Designing a Minibinder for a Lipocalin-like Protein from Hoylesella

How do you grip a surface where oily side chains lie among acids and bases? Covering a nonpolar patch releases water, but burying a charge without a partner costs energy. This is the problem posed by our target, a lipocalin-like domain-containing protein from Hoylesella. Nothing here has been assayed: every structure and every effect on binding is a model's prediction.

The target, possibly one domain of the full protein: MKRNIRLSVCYFIIGCMFVSCDLETERAGRVEGMWHLEQVDSLQTNGVCDLSDRRLFWSFERRLMSLSDADWQHLEYLLRFNDTGDSLFLSDPYESNREKGDIAISDAAVLAPYGIHSLNDHFKIELLSGQKMLLSNTRWRLRFRKF

The starting binder: MKYSEEEIEKLLIKLKNALYLLKEIEKKAKKASKKEKKKIKKIFKKADELIEEAEKSGSELFEKDVEKLSKIIKEAKKILKKN

The binder has 83 residues and three helices, the first lying across the target's strands. Each mutant is made from, and compared with, the best design so far, which we call the template. Edited residues always belong to the binder.

Our first mutant combines Lys2→His, Glu9→Ile and Leu61→Ser. Glu9, in helix 1, forms salt bridges with target Arg62 and Arg63 and rests against Leu64, while the other two sit in loops without steady contacts. Does the modelled complex tighten or loosen?

Result: it loosens. Ile9 packs against target Leu23 and the stretch from Glu61 to Leu64, but the binder shifts and loses hydrogen bonds to target Ser66 and Ser96. We cannot tell which edit is responsible.

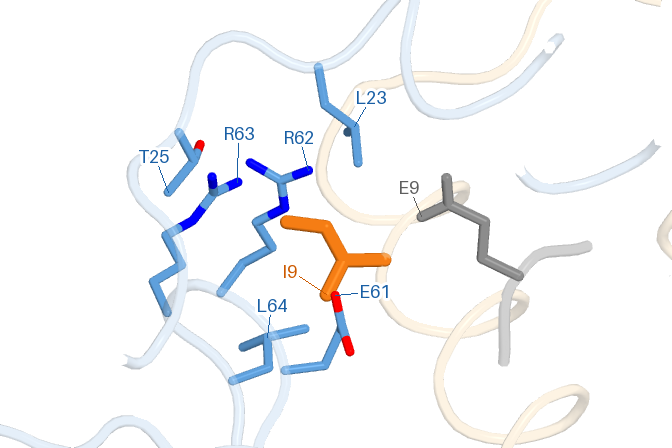
Glu9→Ile near target Leu23 and Glu61 to Leu64, with the old binder laid onto the new pose; in close-ups the old side chain is gray, the new one orange and the target's residues blue. The close-ups each come from a single predicted structure, whose polar contacts are dashed; the text follows the consensus of the predictions, so the two can differ.

Take Glu5→Asp with Glu52→Ala. Glu5, in helix 1, pairs with target Arg62 and Arg63, whereas Glu52, in helix 2, has no lasting partner. Is this predicted to be a better or a worse binder?

Result: neither; it stays comparable, and we keep the template. The shorter Asp5 only grazes target Arg63, which suggests that those salt bridges contribute little.

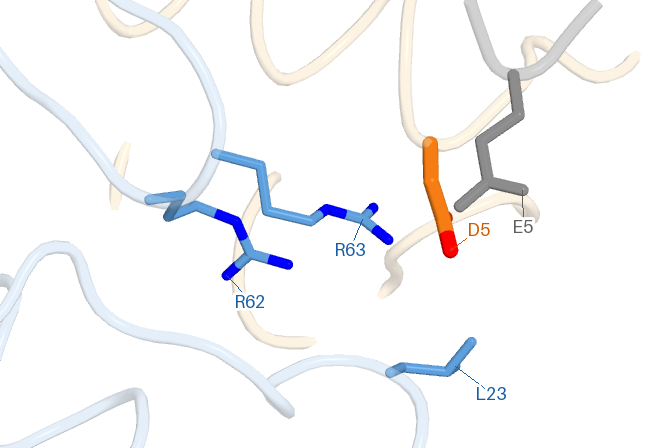
Glu5→Asp beside target Leu23, Arg62 and Arg63.

Now pair Glu9→Ile with Gly58→Glu. Glu9 bridges to target Arg62 and Arg63, and Gly58 lies in a loop with no steady contact. Would you expect the complex to be destabilised?

Result: no, it is predicted to be stabilised, and this mutant becomes the template. Ile9 lies against target Glu61, Arg62 and Leu64, plausibly covering their nonpolar carbons. Glu58 finds no partner, but in the shifted pose binder Glu6 hydrogen-bonds to target Tyr94 and binder Lys39 reaches target Trp72. Since Ile9 also appeared in a losing mutant, the accompanying edits evidently matter.

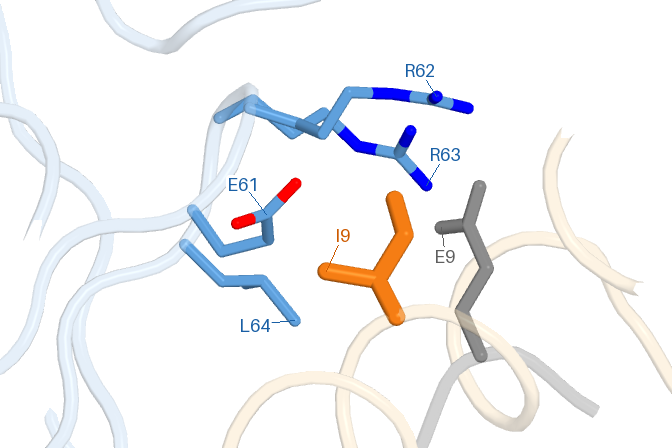
Glu9→Ile among target Glu61, Arg62, Arg63 and Leu64.

Consider Lys10→Ile and Lys16→Arg, both in helix 1. Lys10 touches target Leu78, Tyr94 and Ser96 and pairs with Asp102; Lys16 pairs with target Glu32 and Glu61. Would this mutant bind less well than the template in the model?

Result: yes, less well. Ile10 retains only target Leu78. Arg16 keeps target Glu61 and reaches Tyr11, Gly33 and the Phe60 backbone, but gives up Glu32. The lost polar contacts may outweigh the gains, though neither edit is tested alone.

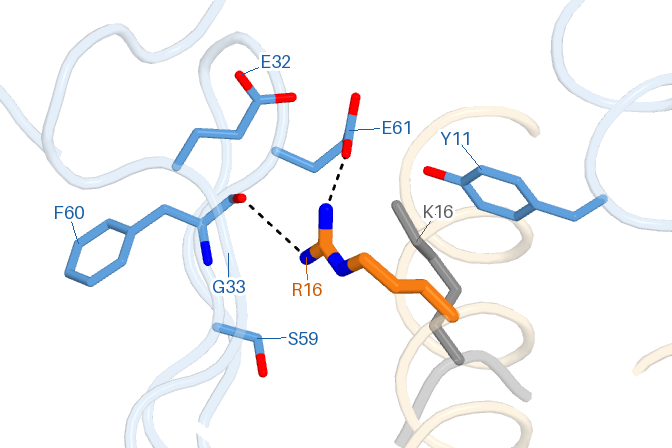
Lys16→Arg with target Tyr11, Glu32, Gly33, Phe60 and Glu61.

Next come Glu6→Trp, Lys16→Arg and Asn17→Tyr, all in helix 1. Glu6 pairs with target Arg80, hydrogen-bonds to Tyr94 and touches Leu64. Lys16 bridges to target Glu32 and Glu61, and Asn17 touches target Met34 and hydrogen-bonds to Ser59. Is this bad news for predicted binding?

Result: yes, it suffers badly, and the binder takes a different pose. Arg16 keeps its acidic partners and Trp6 packs broadly, but the bridge to target Arg80 and the hydrogen bond to Ser59 vanish. Large rings may fit poorly where smaller polar groups had specific partners.

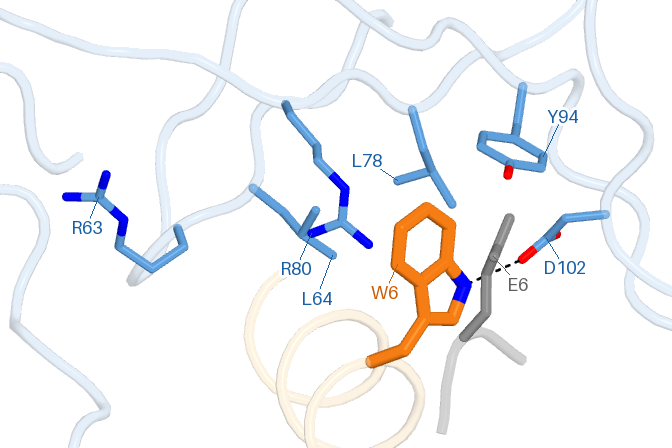
Glu6→Trp among target Leu64, Leu78, Arg80, Tyr94 and Asp102.

Suppose we make Ile9→Trp and Leu21→Lys. Ile9 rests on target Glu61, Arg62 and Leu64, and Leu21, further along helix 1, sits among target Met34, Phe57, Ala70 and Phe147. True or false: predicted binding strengthens.

Result: false; it is far weaker, and the model cannot place the binder reliably. With no contacts to read, we can only suspect crowding by tryptophan or the cost of a charge in an oily patch.

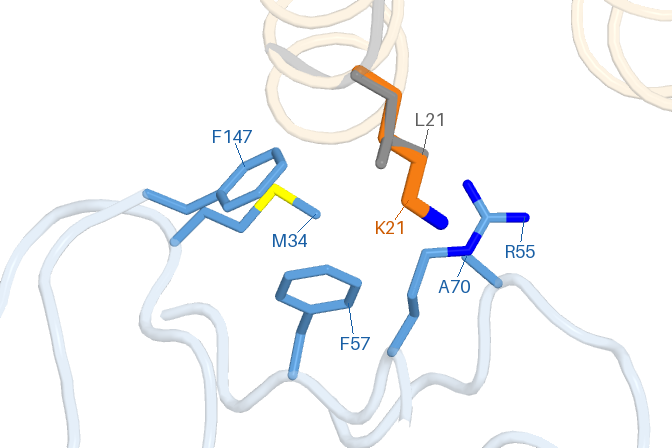
Leu21→Lys near target Met34, Phe57, Ala70 and Phe147, with the mutant laid onto the template's pose.

Try Glu6→Gln, Leu21→Val and Glu55→Lys. Glu6 holds target Arg80 and Tyr94, Leu21 occupies the patch around target Phe57, and Glu55, in helix 2, has no steady partner. Does the computed complex tighten or loosen?

Result: it loosens greatly, again without a trustworthy pose. Glutamine cannot form a salt bridge and valine has less reach than leucine, so either could be responsible.

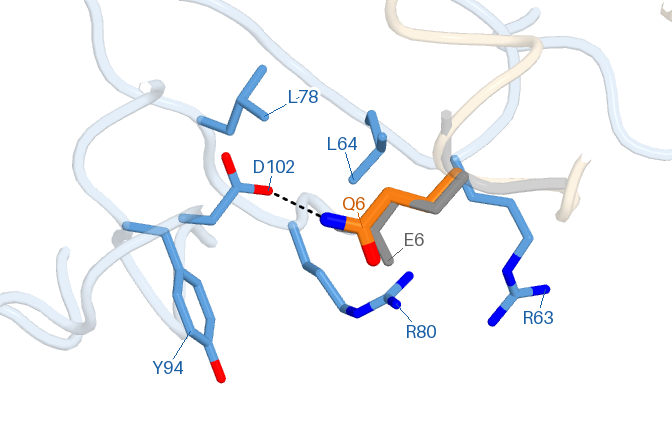
Glu6→Gln near target Leu64, Arg80, Tyr94 and Asp102.

What about Leu12→Arg, Lys35→Phe and Glu58→Gly? Leu12, in helix 1, brushes target Glu61; Lys35, in helix 2, leans on target Trp72; and Glu58 makes no steady contact. Does the model give us a better or a worse binder?

Result: a much worse one. Arg12 pairs with target Glu61 but approaches the like charge of Arg62. Phe35 and binder Lys39 both miss target Trp72, and binder Lys16 loses target Glu32. The new salt bridge apparently cannot repay these losses, and glycine may also slacken the loop.

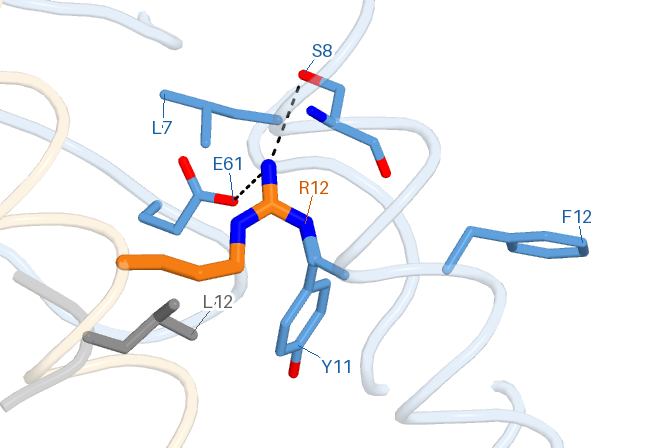
Leu12→Arg near target Tyr11, Phe12 and Glu61.

Here are Lys10→Asp, Glu36→Gln and Glu67→Gln. Lys10 pairs with target Asp102 alongside Leu78, Tyr94 and Ser96. Glu36, in helix 2, pairs with target Arg55 and touches Trp72, while Glu67, in helix 3, has no lasting contact. Would you expect a destabilised complex?

Result: yes, it is likely destabilised, and the modelled pose is different. Asp10 keeps target Leu78 and Ser96 but cannot pair with Asp102, and Gln36 loses its contacts. Removing charge pairs on separate helices together may explain the drop.

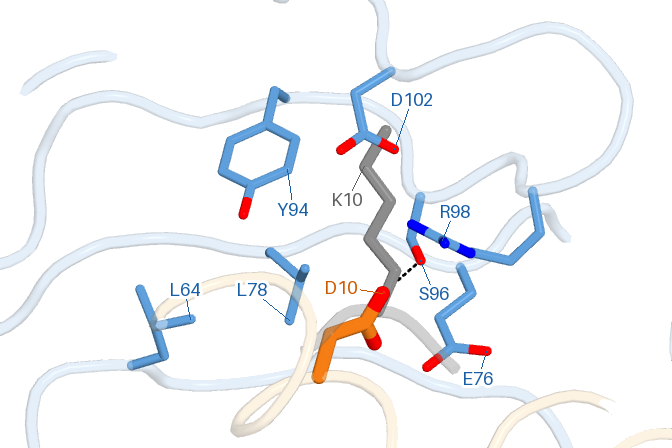
Lys10→Asp near target Leu78, Tyr94, Ser96 and Asp102.

Now combine Lys16→Arg with Glu24→Val. Lys16 pairs with target Glu32 and Glu61, and Glu24, in the same helix, lies against target Phe147. Would this mutant be expected to bind less well than the template?

Result: yes, far less well. Val24 still touches target Phe147, but Arg16 trades Glu32 for Gly33 and the Phe60 backbone, and binder Leu21 slips off target Phe57. Every mutant carrying Arg16 has lost ground, hinting that lysine fits better, although arginine never comes alone.

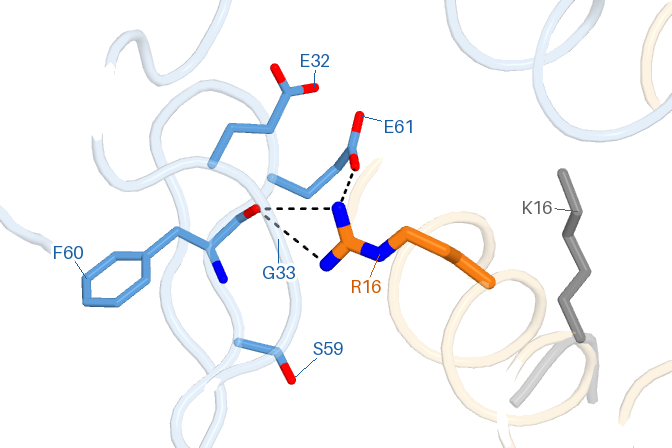
Lys16→Arg near target Glu32, Gly33, Phe60 and Glu61, with the old binder laid onto the new pose.

Take Leu21→Gln, Glu24→Asp and Lys39→Ala. Leu21 contacts target Met34, Phe57, Ala70 and Phe147; Glu24 also meets Phe147; and Lys39, in helix 2, rests on target Trp72. Is that bad news for modelled binding?

Result: yes, very bad, with a different pose. Asp24 stays on target Phe147, but Gln21 only skims its patch and Ala39 has no steady contact. Together with the lysine and valine mutants, this suggests that position 21 needs both nonpolar character and leucine's reach.

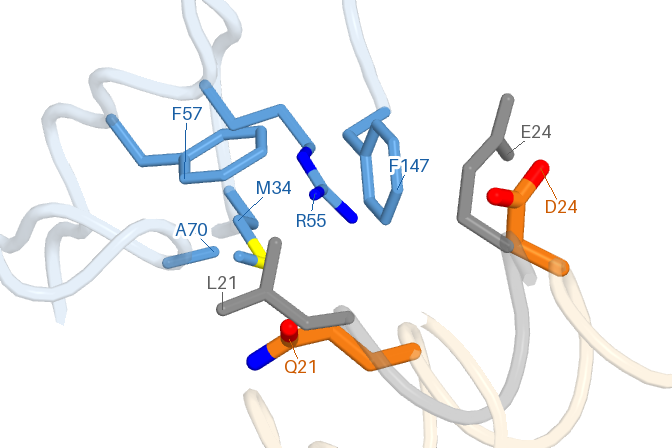
Leu21→Gln and Glu24→Asp near target Met34, Phe57, Ala70 and Phe147.

Consider Glu6→Asp with Lys78→Glu. Glu6 engages target Leu64, Arg80 and Tyr94, while Lys78, in helix 3, has no steady partner. True or false: binding strengthens in the model.

Result: false; it weakens. Asp6 keeps target Leu64 and Arg80 and adds a bridge to Arg63, but loses the Tyr94 hydrogen bond. The binder shifts, bringing its Lys16 near target Arg27. Glutamate's length may matter here as well as its charge.

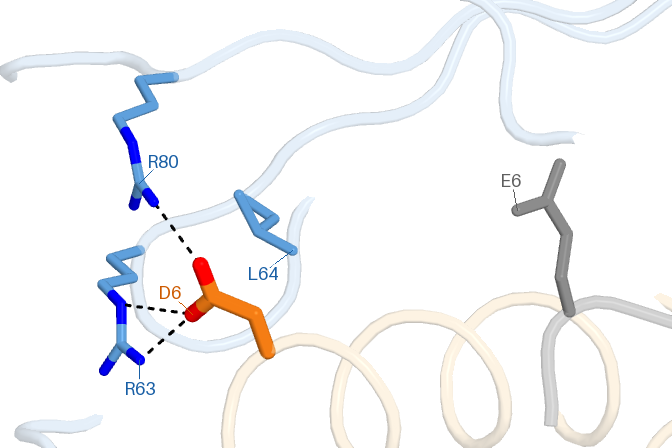
Glu6→Asp near target Arg63, Leu64 and Arg80, with the old binder laid onto the new pose.

Now for Ile13→Val and Glu55→Met. Ile13, midway along helix 1, packs against target Glu61, Leu64 and Ser66, and Glu55 has no lasting contact. Does the predicted complex tighten or loosen?

Result: it loosens markedly. Val13 keeps only target Glu61, while Met55 finds target Phe12. The smaller valine probably leaves a gap against the strands, though a contribution from methionine cannot be excluded.

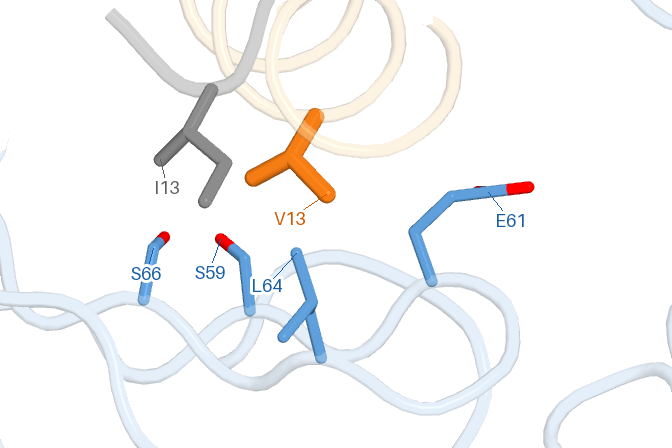
Ile13→Val near target Ser59, Glu61, Leu64 and Ser66.

Suppose we make Lys10→Val, Tyr20→Ala and Ile72→Thr. Lys10 reaches target Leu78, Tyr94, Ser96 and Asp102. Tyr20, in helix 1, covers target Met34 and Phe147, and Ile72, in helix 3, has no steady contact. Do you predict a better or a worse binder?

Result: the model predicts a better one, which becomes the template. Val10 keeps only target Leu78 and Ala20 only Phe147. In the shifted pose, however, Thr72 packs on target Phe12 and Cys16, and binder Met1, Tyr3 and Glu7 gather around target Arg98. Smaller side chains may let the binder settle into these contacts, but no single edit can claim the gain. Lys10's salt bridge is evidently dispensable in this setting.

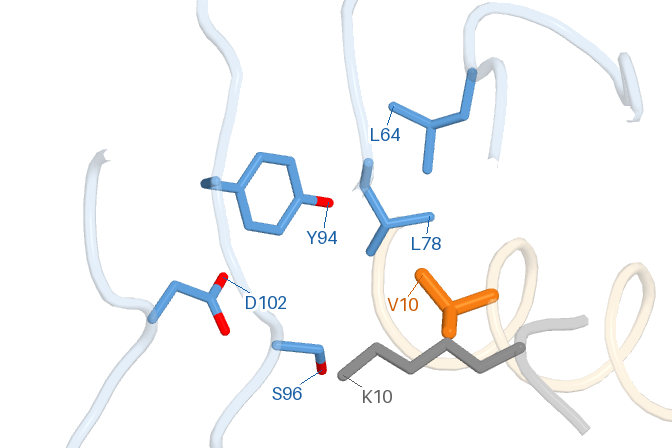
Lys10→Val near target Leu78, Tyr94, Ser96 and Asp102.

Try Asp65→Gln and Thr72→Ile, both in helix 3. Asp65 pairs with target Arg62 and touches Leu23; Thr72 meets target Phe12 and Cys16. Would you expect this to destabilise the complex?

Result: yes, it is predicted to be much less stable. Neither new residue keeps a steady contact, and binder Met1 and Lys39 lose their links to target Arg98 and Asp71. Helix 3 appears to give real support, though we cannot separate the two edits.

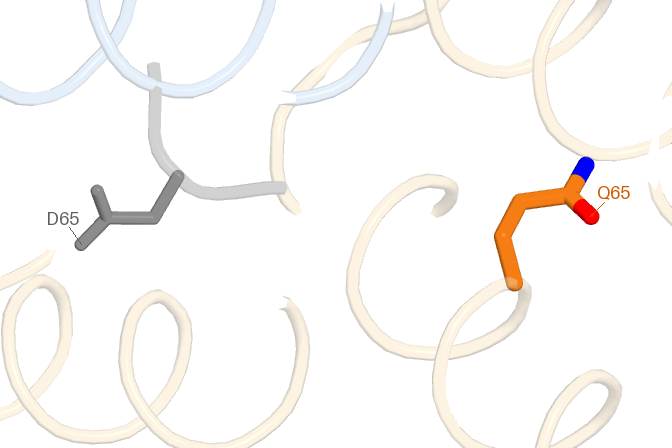
Asp65→Gln, with the old binder laid onto the new pose and no target residue near enough to draw.

What of Ile8→Val, in helix 1, with Glu55→Lys, in helix 2? Neither original residue steadily touches the target. Would the modelled mutant bind less well than the template?

Result: no, about as well, and the template stands. Neither replacement engages the target, which probably explains the tolerance. This also makes Lys55 a less likely cause of the earlier collapse with Gln6 and Val21.

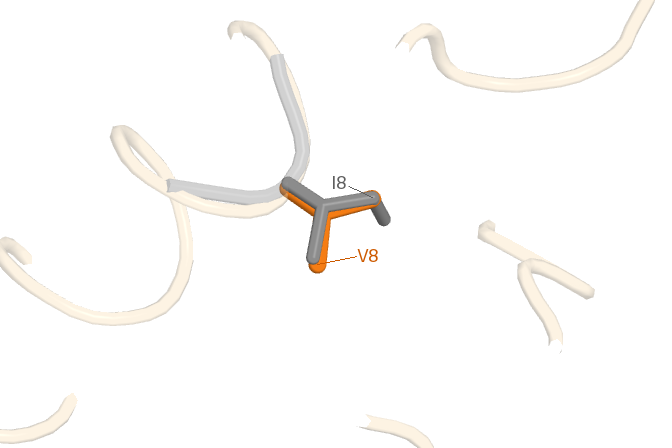
Ile8→Val, with no target residue near enough to draw.

Take two loop edits, Lys2→Ile and Phe62→Tyr. Lys2 grazes target Arg98, and Phe62 packs against target Leu23 and Arg62. Is this bad news for predicted binding?

Result: yes, it suffers. Both positions lose their contacts, binder Met1 and Glu7 lose contacts with target Arg98, and binder Lys16 parts from target Glu32. Tyrosine's hydroxyl may be unwelcome in that packing, or the edit at position 2 may unsettle the binder's tip.

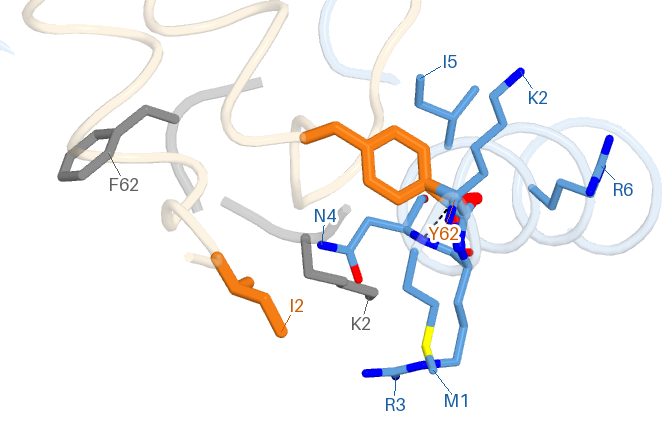
Phe62→Tyr and Lys2→Ile, with the old binder laid onto the new pose and target Met1 to Arg6 drawn.

The best design overall carries Glu9→Ile, Gly58→Glu, Lys10→Val, Tyr20→Ala and Ile72→Thr. It is predicted to bind far better than the starting binder, and its interface is modelled with confidence.

Its sequence: MKYSEEEIIVLLIKLKNALALLKEIEKKAKKASKKEKKKIKKIFKKADELIEEAEKSESELFEKDVEKLSKTIKEAKKILKKN

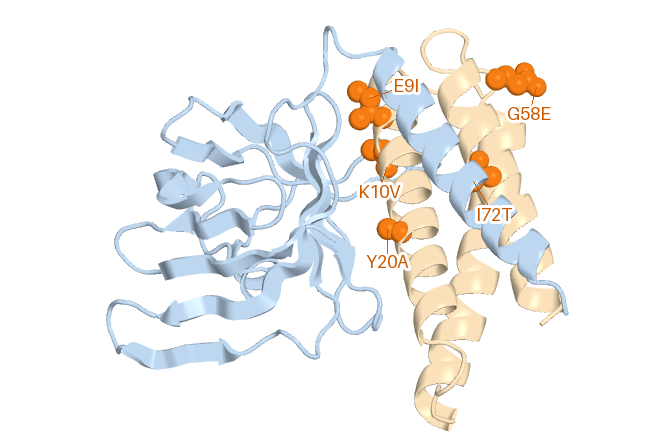
The final complex, with the target pale blue, the binder pale orange and side chains that differ from the start as orange spheres.

So what does this target want? Bearing in mind that the edits came in groups, the predictions favor a nonpolar ridge on binder helix 1: Ile9 against target Arg62 and Leu64, Ile13 against Glu61 and Ser66, and Leu21 against Phe57, Ala70 and Phe147, with small side chains accepted at positions 10 and 20. Beside that ridge they favor polar residues of the right length: binder Glu6 for target Arg80, Lys16 for Glu32 and Glu61, and Asn17 for Ser59.

They also favor support from the rest of the binder: its N-terminus at target Arg98, its Lys39 at target Asp71 and Trp72, its Phe62 and Asp65 at target Leu23 and Arg62, and its Thr72 at target Phe12 and Cys16. They argue against shortening binder Ile13 or Leu21, putting a polar or charged group at position 21, placing large rings at positions 6, 9 or 17, and swapping Glu6 or Lys16 for a lookalike merely because the charge is the same.